Sequence swaps in a nanobody against a Sarcina DUF4176 protein

The target was a DUF4176 domain-containing protein from an unclassified Sarcina, possibly just one domain of it. The site combined a loop near the N-terminus, a strand with the loop that follows it, and neighbouring helical residues.

Target sequence: MGNRMRFHGLLPIGSVVRIGDVKKRLLIIGRVQRKAGEEDLHDYCSVPFPEGYLDGDHLIFHDHSDITYICRVGYINDAEMDLQRRLEAFLQEKKG

Starting nanobody (VHH): EVQLVESGGGLVQAGGSLRLSCVASGITLSFRALAWYRQPPGNERDWVATIFNEQIAYADSVKGRFTVSRDNAKNTLYLQMNSLEPEDTATYYCWDYGNKIWGQGTLVTVSS

The predicted pose of the binder on its target:
């Protein structure tokens, strides 16, 4: 069984990306989030760039594997990386 | 097929220096978001540095001692490590955010 380093190496919030074949840019505003009414966790929660947050119906939930282009990497420091480690620990606790 | 291969690790005395390389094949490293991580023995992988074009960030524990750079002509990401301490002992990995791939790692051992 392969080691999934999914949450190590995630992009920070504030990153701007494209997913799939869509040219519209997305701004990452959250990591490891569940869309309301779904059980699956997603690596990212994003909003349209440059529009930003509009409302809950315009949130885009996607995974790191969906990213096809990186326009900008957000701000990274030890606090950001510490959060990524805590998110990974949270997910380990939810696995049975 | 995209692969990343780290090299340059080895045994070095505290206070010494090493330069790690991460050579890519199957993809051009220019204009890509790349990172160095390290895994100390018995611990989880820790972030070391990230580079994307002019954006460069370092973990506080390595600032001023480590420098990340990229040589586009050689398709290689570098990590220059100076003033090494025993706490820097780890397997060092490069990471490509866009292709979601890790290298196999190169071991650095710093003796006191």
């Amino acid at each position: 069984m392969g080691n999934r380093m999914r949450f190590h190496g995630l992009l920070p919030i504030g990153s701007v990306v494209r997913i799939g074949d869509v040219k519209k840019r997305l701004l990452i505003i959250g990591r490891v989030q569940r869309k309301a009414g779904e059980e699956d966790l997603h690596d990212y929660c994003s909003v349209p760039f440059p529009e930003g947050y509009l409302d809950g119906d315009h949130l885009i939930f996607h995974d790191h594997s969906d990213i096809t282009y990186i326009c900008r990497v957000g701000y990274i420091n030890d606090a950001e990386m510490d959060l990524q480690r805590r998110l990974e620990a949270f997910l380990q606790e939810k696995k049975g | 097929e995209v692969q990343l291969v780290e090299s340059g690790g080895g045994l070095v005395q505290a206070g010494g220096s090493l330069r790690l390389s991460c050579v890519a094949s199957g993809i051009t490293l220019s204009f890509r978001a790349l990172a160095w991580y390290r895994q100390p023995p018995g611990n989880e992988r820790d972030w070391v540095a990230t580079i994307f074009n002019e954006q460069i960030a370092y973990a506080d524990s390595v600032k001023g001692r480590f420098t990340v750079s990229r040589d586009n002509a050689k398709n290689t990401l570098y990590l220059q490590m100076n003033s090494l301490e025993p706490e820097d002992t780890a397997t060092y990995y490069c990471w490509d955010y866009g292709n979601k791939i890790w290298g196999q790692g190169t071991l650095v051992t710093v003796s006191s």

Numbering runs sequentially along each chain rather than following an antibody scheme, and every swap was in the nanobody. The structures, and the effect of each swap on binding, were inferred by computation and never measured.

Trial 1. A57D/K100G changed two loops. Ala57 in CDR2 had rested on the target's Ile76, while Lys100 in CDR3 had touched target His64 and Ser65 and hydrogen-bonded to the backbone of Ile67. Once both swaps were in, the nanobody was predicted to bind more loosely. Asp57 still met Ile76, but Gly100 only grazed His64, and the binder's Gln55 traded its packing against target Arg72 and Val73 for a hydrogen bond to the Gly74 backbone. Losing the lysine's reach or putting a charge beside an isoleucine could each have been costly.

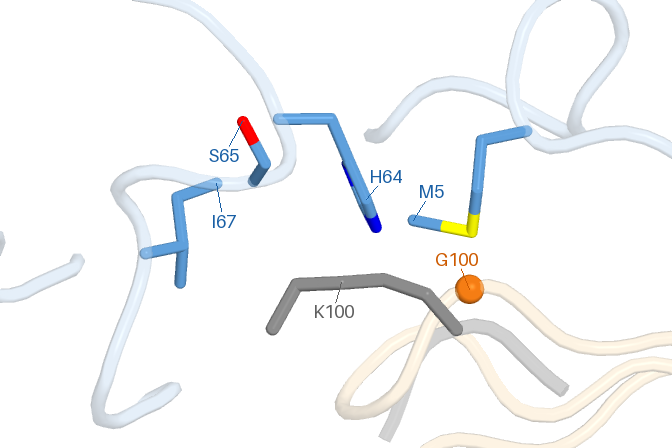
K100G near target Met5, His64, Ser65 and Ile67, with the old side chain gray, the new one orange and target residues blue. Dashes in these pictures mark polar contacts in a single prediction; the description keeps to bonds found in a majority of the models.

Trial 2. Y97F removed a hydroxyl from CDR3. Tyr97 had lain against target Gly9, Leu10 and Leu11, with its backbone hydrogen-bonded to His64. The computed verdict on Y97F was that it was probably a worse binder. Phe97 held no steady contact, the pose shifted, and the binder's Lys100 lost its bond to target Ile67. The hydroxyl may have helped seat the ring, although it had shown no hydrogen bond to the target.

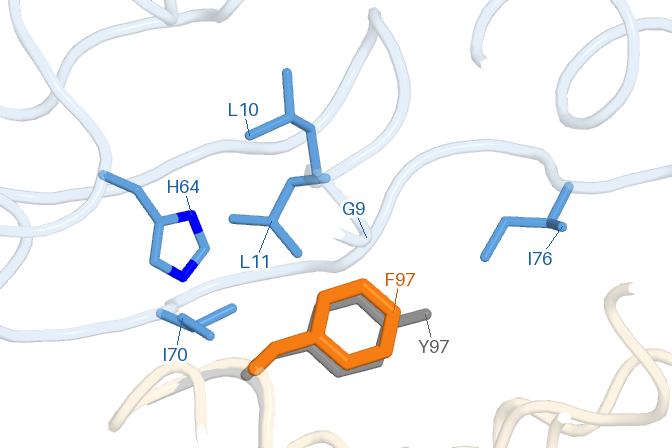
Y97F with target Gly9, Leu10, Leu11, His64, Ile70 and Ile76.

Trial 3. F52V/Q55E altered CDR2. Phe52 had covered the target from Ile70 to Val73, and Gln55 had touched Arg72 and Val73 while hydrogen-bonding to the Val73 backbone. With F52V/Q55E, the nanobody was expected to grip the target far worse. No reliable pose emerged. Valine is probably too short to span that stretch, and glutamate lacks glutamine's hydrogen-bond donor, so either could have outweighed any attraction to Arg72.

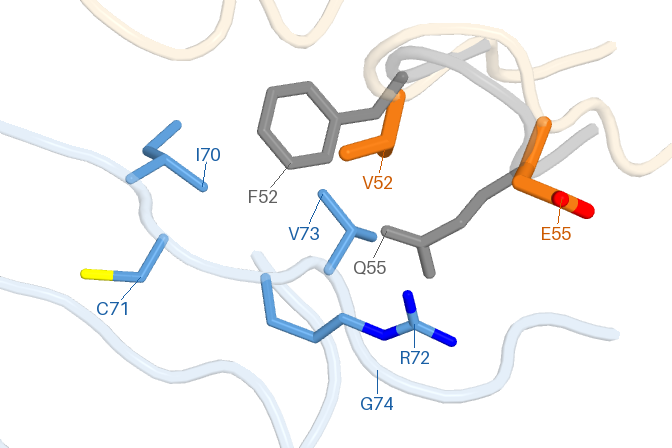
F52V/Q55E laid onto the earlier pose, beside target Ile70 through Gly74.

Trial 4. T50I replaced Thr50, a CDR2 residue that had leaned on target Ile76. Swapped into the running best, it impaired predicted binding. Ile50 touched the same isoleucine and gained nothing else. A greasier side chain might seem the natural partner there, and the contacts did not explain the loss.

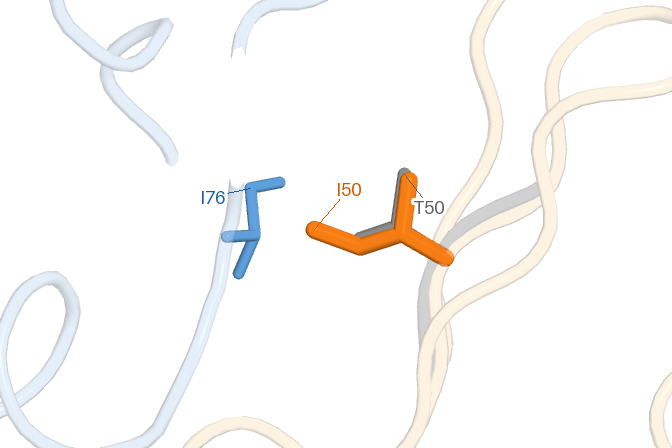
T50I next to target Ile76.

Trial 5. T50V kept the branched shape that Thr50 presented to target Ile76 but exchanged its hydroxyl for a methyl. Once it was made, the nanobody bound more loosely in the prediction, and its placement became uncertain. Valine is about the size of threonine, so bulk alone could not account for both swaps at this position. The hydroxyl perhaps mattered, possibly by supporting the binder's own structure.

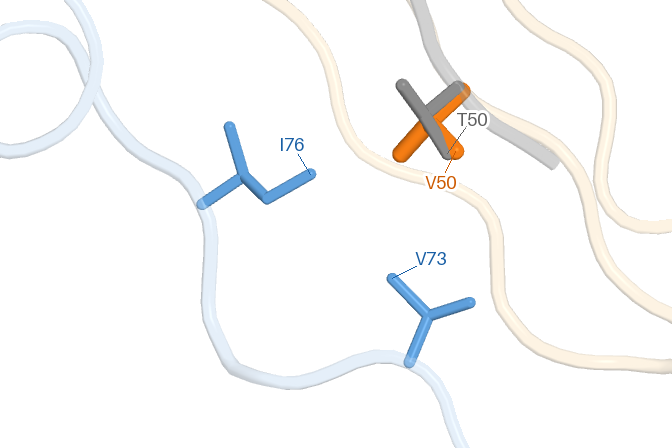
T50V with target Val73 and Ile76.

Trial 6. T50Q/K100L put a longer polar residue where Thr50 had met target Ile76, and a hydrophobic one where Lys100 had reached His64, Ser65 and Ile67. The prediction marked this pair as probably a much worse binder. It had no dependable pose. Glutamine lacks threonine's compact shape and leucine cannot form side-chain hydrogen bonds, but their effects could not be separated.

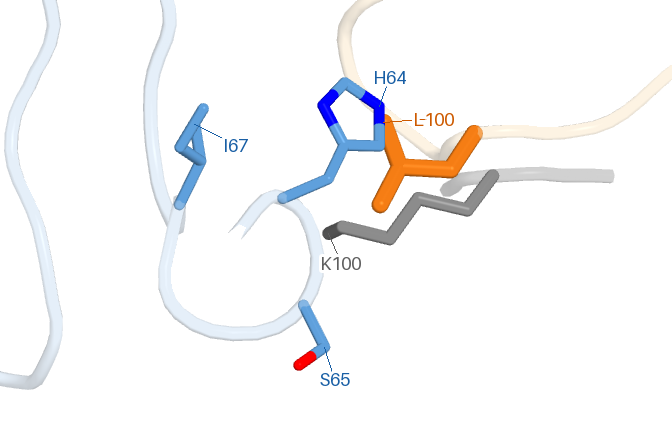
K100L near target His64, Ser65 and Ile67.

Trial 7. F52W/W95R enlarged the ring lying over target Ile70 to Val73 and replaced Trp95 in CDR3, which had touched Gly9 and hydrogen-bonded to its backbone. With these swaps, the modelled grip was far worse. The nanobody could not be placed with confidence. The larger ring may have crowded the strand, or arginine may have been a poor substitute for a flat aromatic surface against glycine.

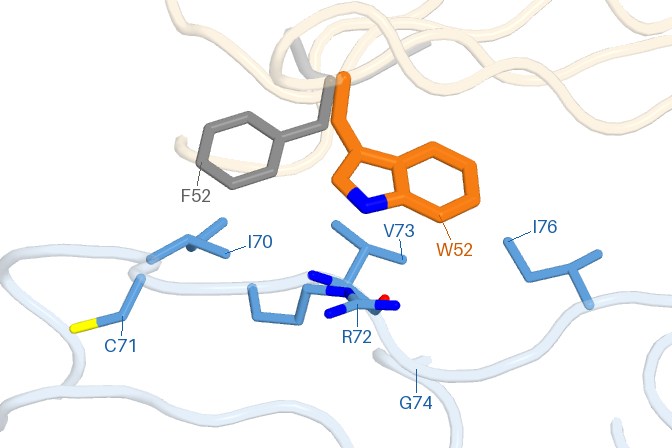
F52W with target Ile70 through Gly74 and Ile76.

Trial 8. Y97W tried a bigger aromatic in place of the tyrosine that met target Gly9 to Leu11 and His64. Introduced into the running best, it weakened computed binding. Trp97 kept only Leu11, the pose moved, and the binder's Trp95 lost hold of target Gly9. Since phenylalanine had also lost ground, the position seemed to need tyrosine's particular shape and polar tip rather than just any ring.

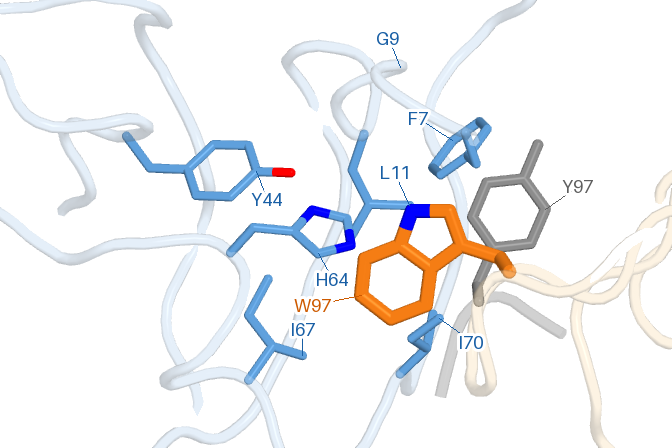
Y97W among target Phe7, Gly9, Leu11, Tyr44, His64, Ile67 and Ile70.

Trial 9. G98W/K100H added two rings to CDR3. Gly98 had only brushed target Ile67 and Ile70, and Lys100 had contacted His64, Ser65 and Ile67. Once the pair was in place, the nanobody was predicted to bind far more loosely. No trustworthy pose was found. Tryptophan may have overfilled the space by the isoleucines, or histidine may have fallen short of the lysine's partners.

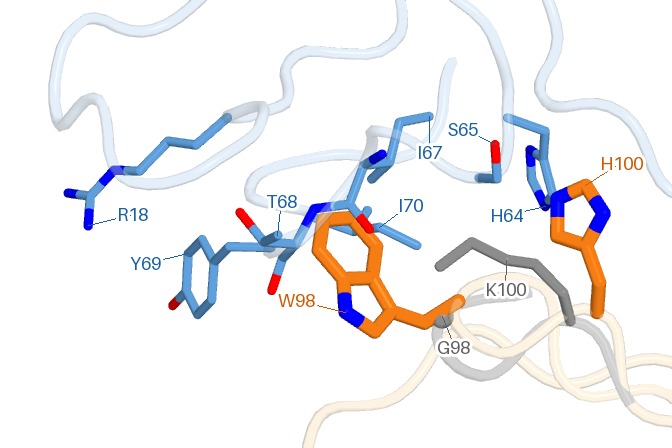
G98W/K100H laid onto the earlier pose, near target Arg18, His64, Ser65 and Ile67 through Ile70.

Trial 10. F52S/Y97V shrank both Phe52, over target Ile70 to Val73, and Tyr97, against Gly9 to Leu11. The computed assessment was that this was probably a far worse binder. The complex had no convincing arrangement, plausibly because both loops had given up broad packing surfaces at once.

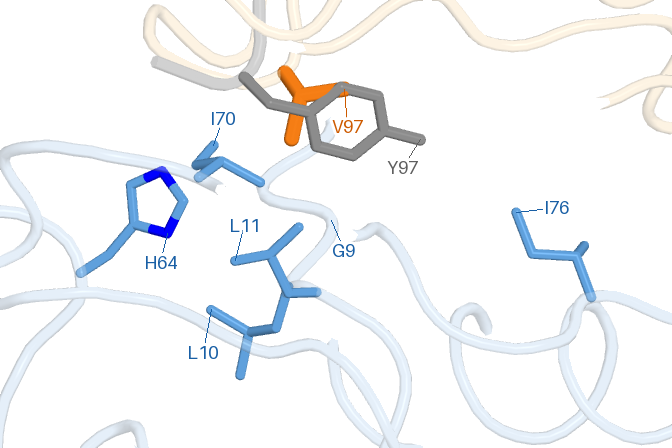
Y97V with target Gly9, Leu10, Leu11, His64, Ile70 and Ile76.

Trial 11. F52M/G98F placed a flexible hydrophobic chain where Phe52 had covered target Ile70 to Val73, and a ring where Gly98 had skimmed Ile67 and Ile70. With F52M/G98F, the nanobody was expected to grip less well. Met52 kept the phenylalanine's partners, and Phe98 lay against Ile67, Thr68 and Ile70, its backbone bonding to His64. However, the binder's Trp95 lost its hydrogen bond to target Gly9, Tyr97 left Gly9, and Gln55 stopped packing against Val73. Filling one gap had apparently disturbed other contacts, though either swap could have been responsible.

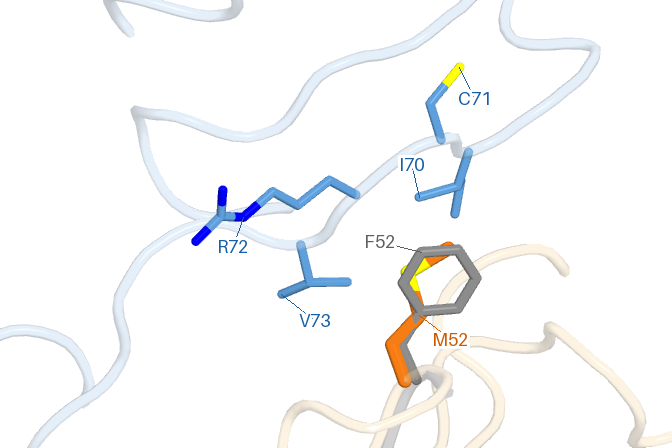
F52M over target Ile70, Cys71, Arg72 and Val73.

Trial 12. F52W/Y97S enlarged the ring over target Ile70 to Val73 and removed the one against Gly9 to Leu11. Swapped into the running best, the pair sharply reduced predicted binding and left the pose unresolved. Tryptophan at 52 had now appeared in two poor variants, but each had also lost a CDR3 aromatic, so it could not be blamed on its own.

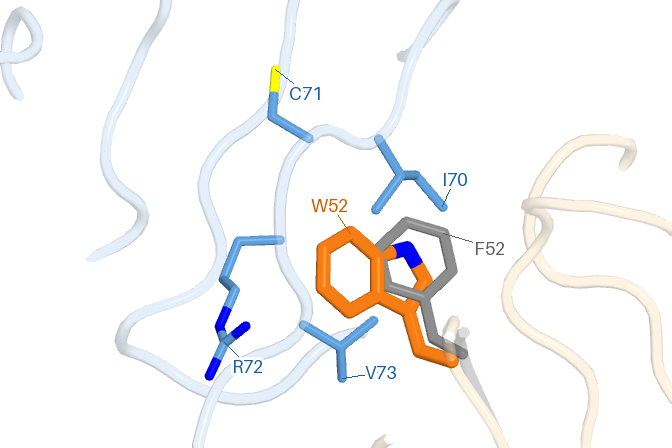
F52W laid onto the earlier pose, beside target Ile70 through Val73.

Trial 13. A33L/G98L enlarged two small residues. Ala33 in CDR1 had scarcely reached target Ile70 and Val73, and Gly98 had scarcely reached Ile67 and Ile70. Once both leucines were in, the nanobody was predicted to bind more tightly, and this became the running best. Leu33 met target Leu11, Ile70 and Val73, while Leu98 met His64, Ile67 and Ile70. The pose shifted, with the binder's Trp95 moving from target Gly9 to His8 and Phe52 leaving Arg72. Medium-sized aliphatic chains probably filled gaps over a hydrophobic patch, though neither was tested alone.

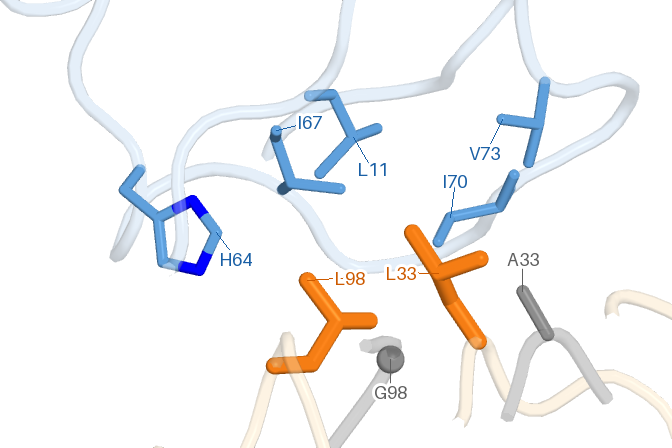
A33L/G98L with target Leu11, His64, Ile67, Ile70 and Val73.

Trial 14. Y97F/L98N was made on the double-leucine design, where Tyr97 touched target Gly9 and bonded through its backbone to His64, and Leu98 lay on His64, Ile67 and Ile70. The prediction rated it as probably a far worse binder. The nanobody adopted a different pose, with Phe97 against target Ile19 and Val22 and Asn98 bonded to the backbones of His58 and Leu59. Repeating an unfavorable swap while putting a polar group at the hydrophobic patch had probably undermined CDR3's hold.

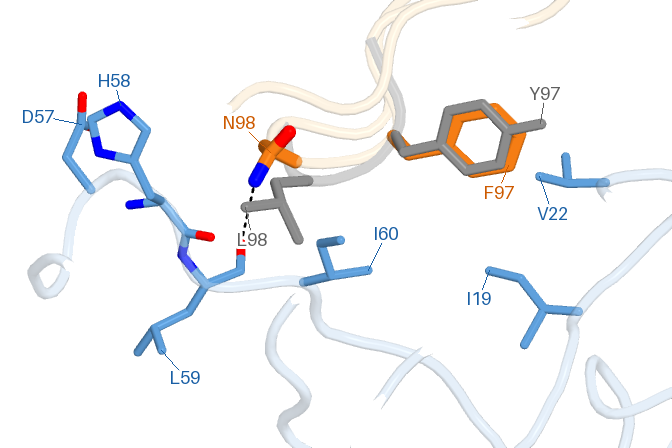
Y97F/L98N with the old binder laid onto the new pose, near target Ile19, Val22 and Asp57 through Ile60.

Trial 15. F52Y/A59N added polar groups to CDR2. Phe52 had touched target Ile70, Cys71 and Val73, while Ala59 had only grazed Asp78. With F52Y/A59N, the modelled grip was worse. Tyr52 kept those neighbours and hydrogen-bonded to the backbones of Ile70 and Cys71, Asn59 remained marginal, and the binder's Leu98 lost target Ile70. The new bonds may not have repaid the cost of burying a hydroxyl, although a penalty from Asn59 could not be excluded.

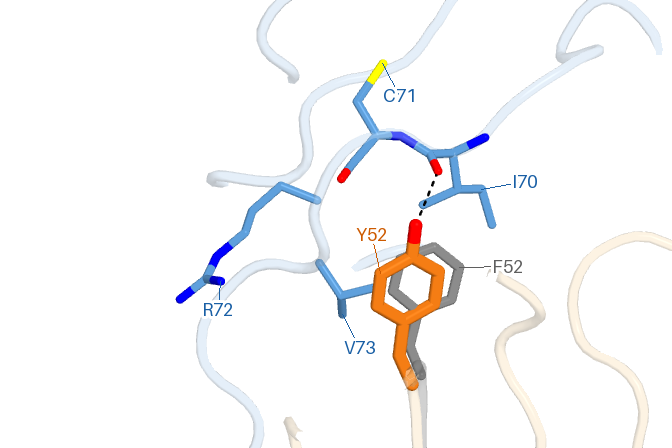
F52Y over target Ile70 through Val73.

Trial 16. A57N placed a neutral amide where Ala57 had rested on target Ile76. Swapped into the running best, it boosted predicted binding and was carried forward with the two leucines. Asn57 kept the packing and added a hydrogen bond to the Ile76 backbone. The binder's Phe31 reached target Tyr69, Phe52 regained Arg72, and Leu33 gained Ile76 while leaving Leu11, though Leu98 lost Ile70. A short amide seemed well suited to the exposed backbone of this loop, a bond that aspartate had not made in trial 1.

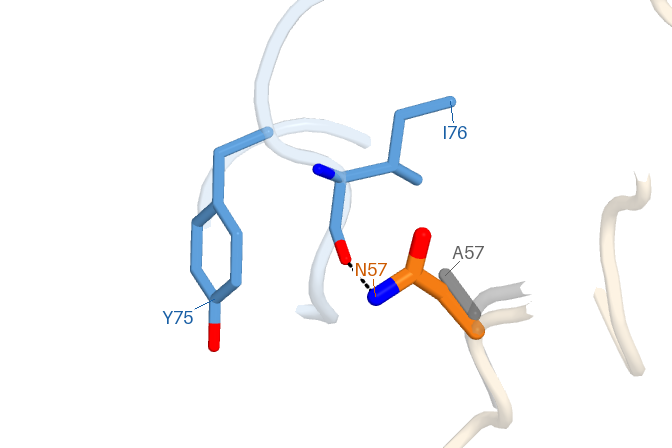
A57N beside target Tyr75 and Ile76.

Trial 17. N57K replaced that asparagine, which touched and hydrogen-bonded to target Ile76, with a long, charged chain. Once it was made, the nanobody was computed to bind far more loosely. Lys57 lay along Tyr75 and Ile76 without the backbone bond, and the binder's Phe31 and Leu33 lost the contacts they had just gained. This supported the inference that a well-placed hydrogen bond mattered more here than extra reach.

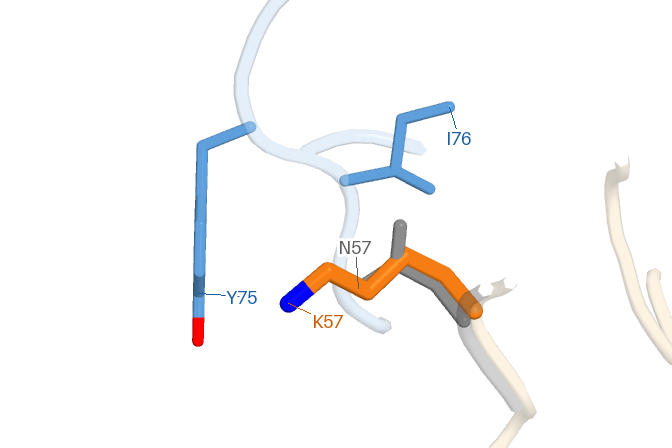
N57K beside target Tyr75 and Ile76.

Trial 18. K100Y replaced Lys100, which by then touched target His8 and His64. The predicted verdict was probably a neutral change, and the running best kept its lysine. Tyr100 retained both histidines and added hydrogen bonds to His64 and the Gly9 backbone, while the binder's Gln55 traded packing against target Arg72 for a bond to the Gly74 backbone. Either long, polar-tipped side chain seemed able to serve, and the contacts did not reveal why the added bonds brought no gain.

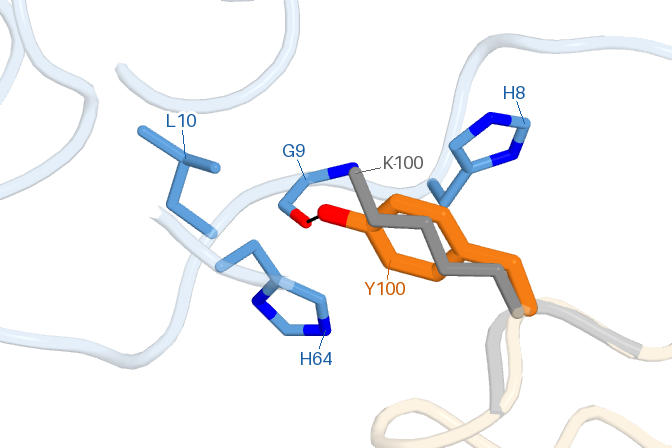
K100Y with target His8, Gly9, Leu10 and His64.

The overall best was A33L/A57N/G98L, from trial 16. It was predicted to bind far better than the start, with moderate confidence in its modelled interface.

Final nanobody: EVQLVESGGGLVQAGGSLRLSCVASGITLSFRLLAWYRQPPGNERDWVATIFNEQINYADSVKGRFTVSRDNAKNTLYLQMNSLEPEDTATYYCWDYLNKIWGQGTLVTVSS

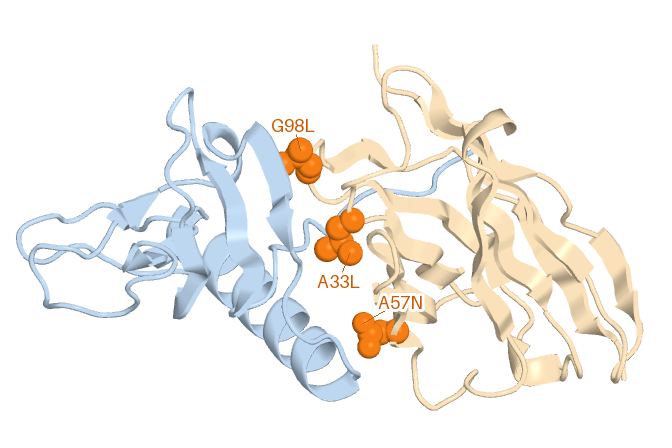
The whole final complex, with the target pale blue, the binder pale orange and the side chains that differ from the start as orange spheres.

The predictions favored a binder that covered the target's hydrophobic stretch from Ile67 to Ile76 with moderately sized side chains. That meant Leu33 at target Val73 and Ile76, Leu98 at Ile67, and Phe52 across Ile70 to Val73, although the leucines were only introduced together and position 52 was never changed alone. Neutral amides suited the neighbouring backbone, with Gln55 bonded to target Val73 and Asn57 to Ile76. Thr50 was preferred beside target Ile76 and Tyr97 against Gly9 and Leu10, while position 100 accepted lysine or tyrosine at the histidines. The untested framework added Trp47 over target Ile76, Asn77, Asp78 and Met81, and Tyr37, Arg45, Tyr93 and Trp102 around Met5 and Phe7.

The predictions argued against valine or isoleucine at 50, other aromatics at 97, and lysine at 57. Aspartate at 57, small residues at 52, and large rings or a polar residue at 98 also fared poorly, but only in combined swaps. Additional contacts or hydrogen bonds did not by themselves ensure better predicted binding.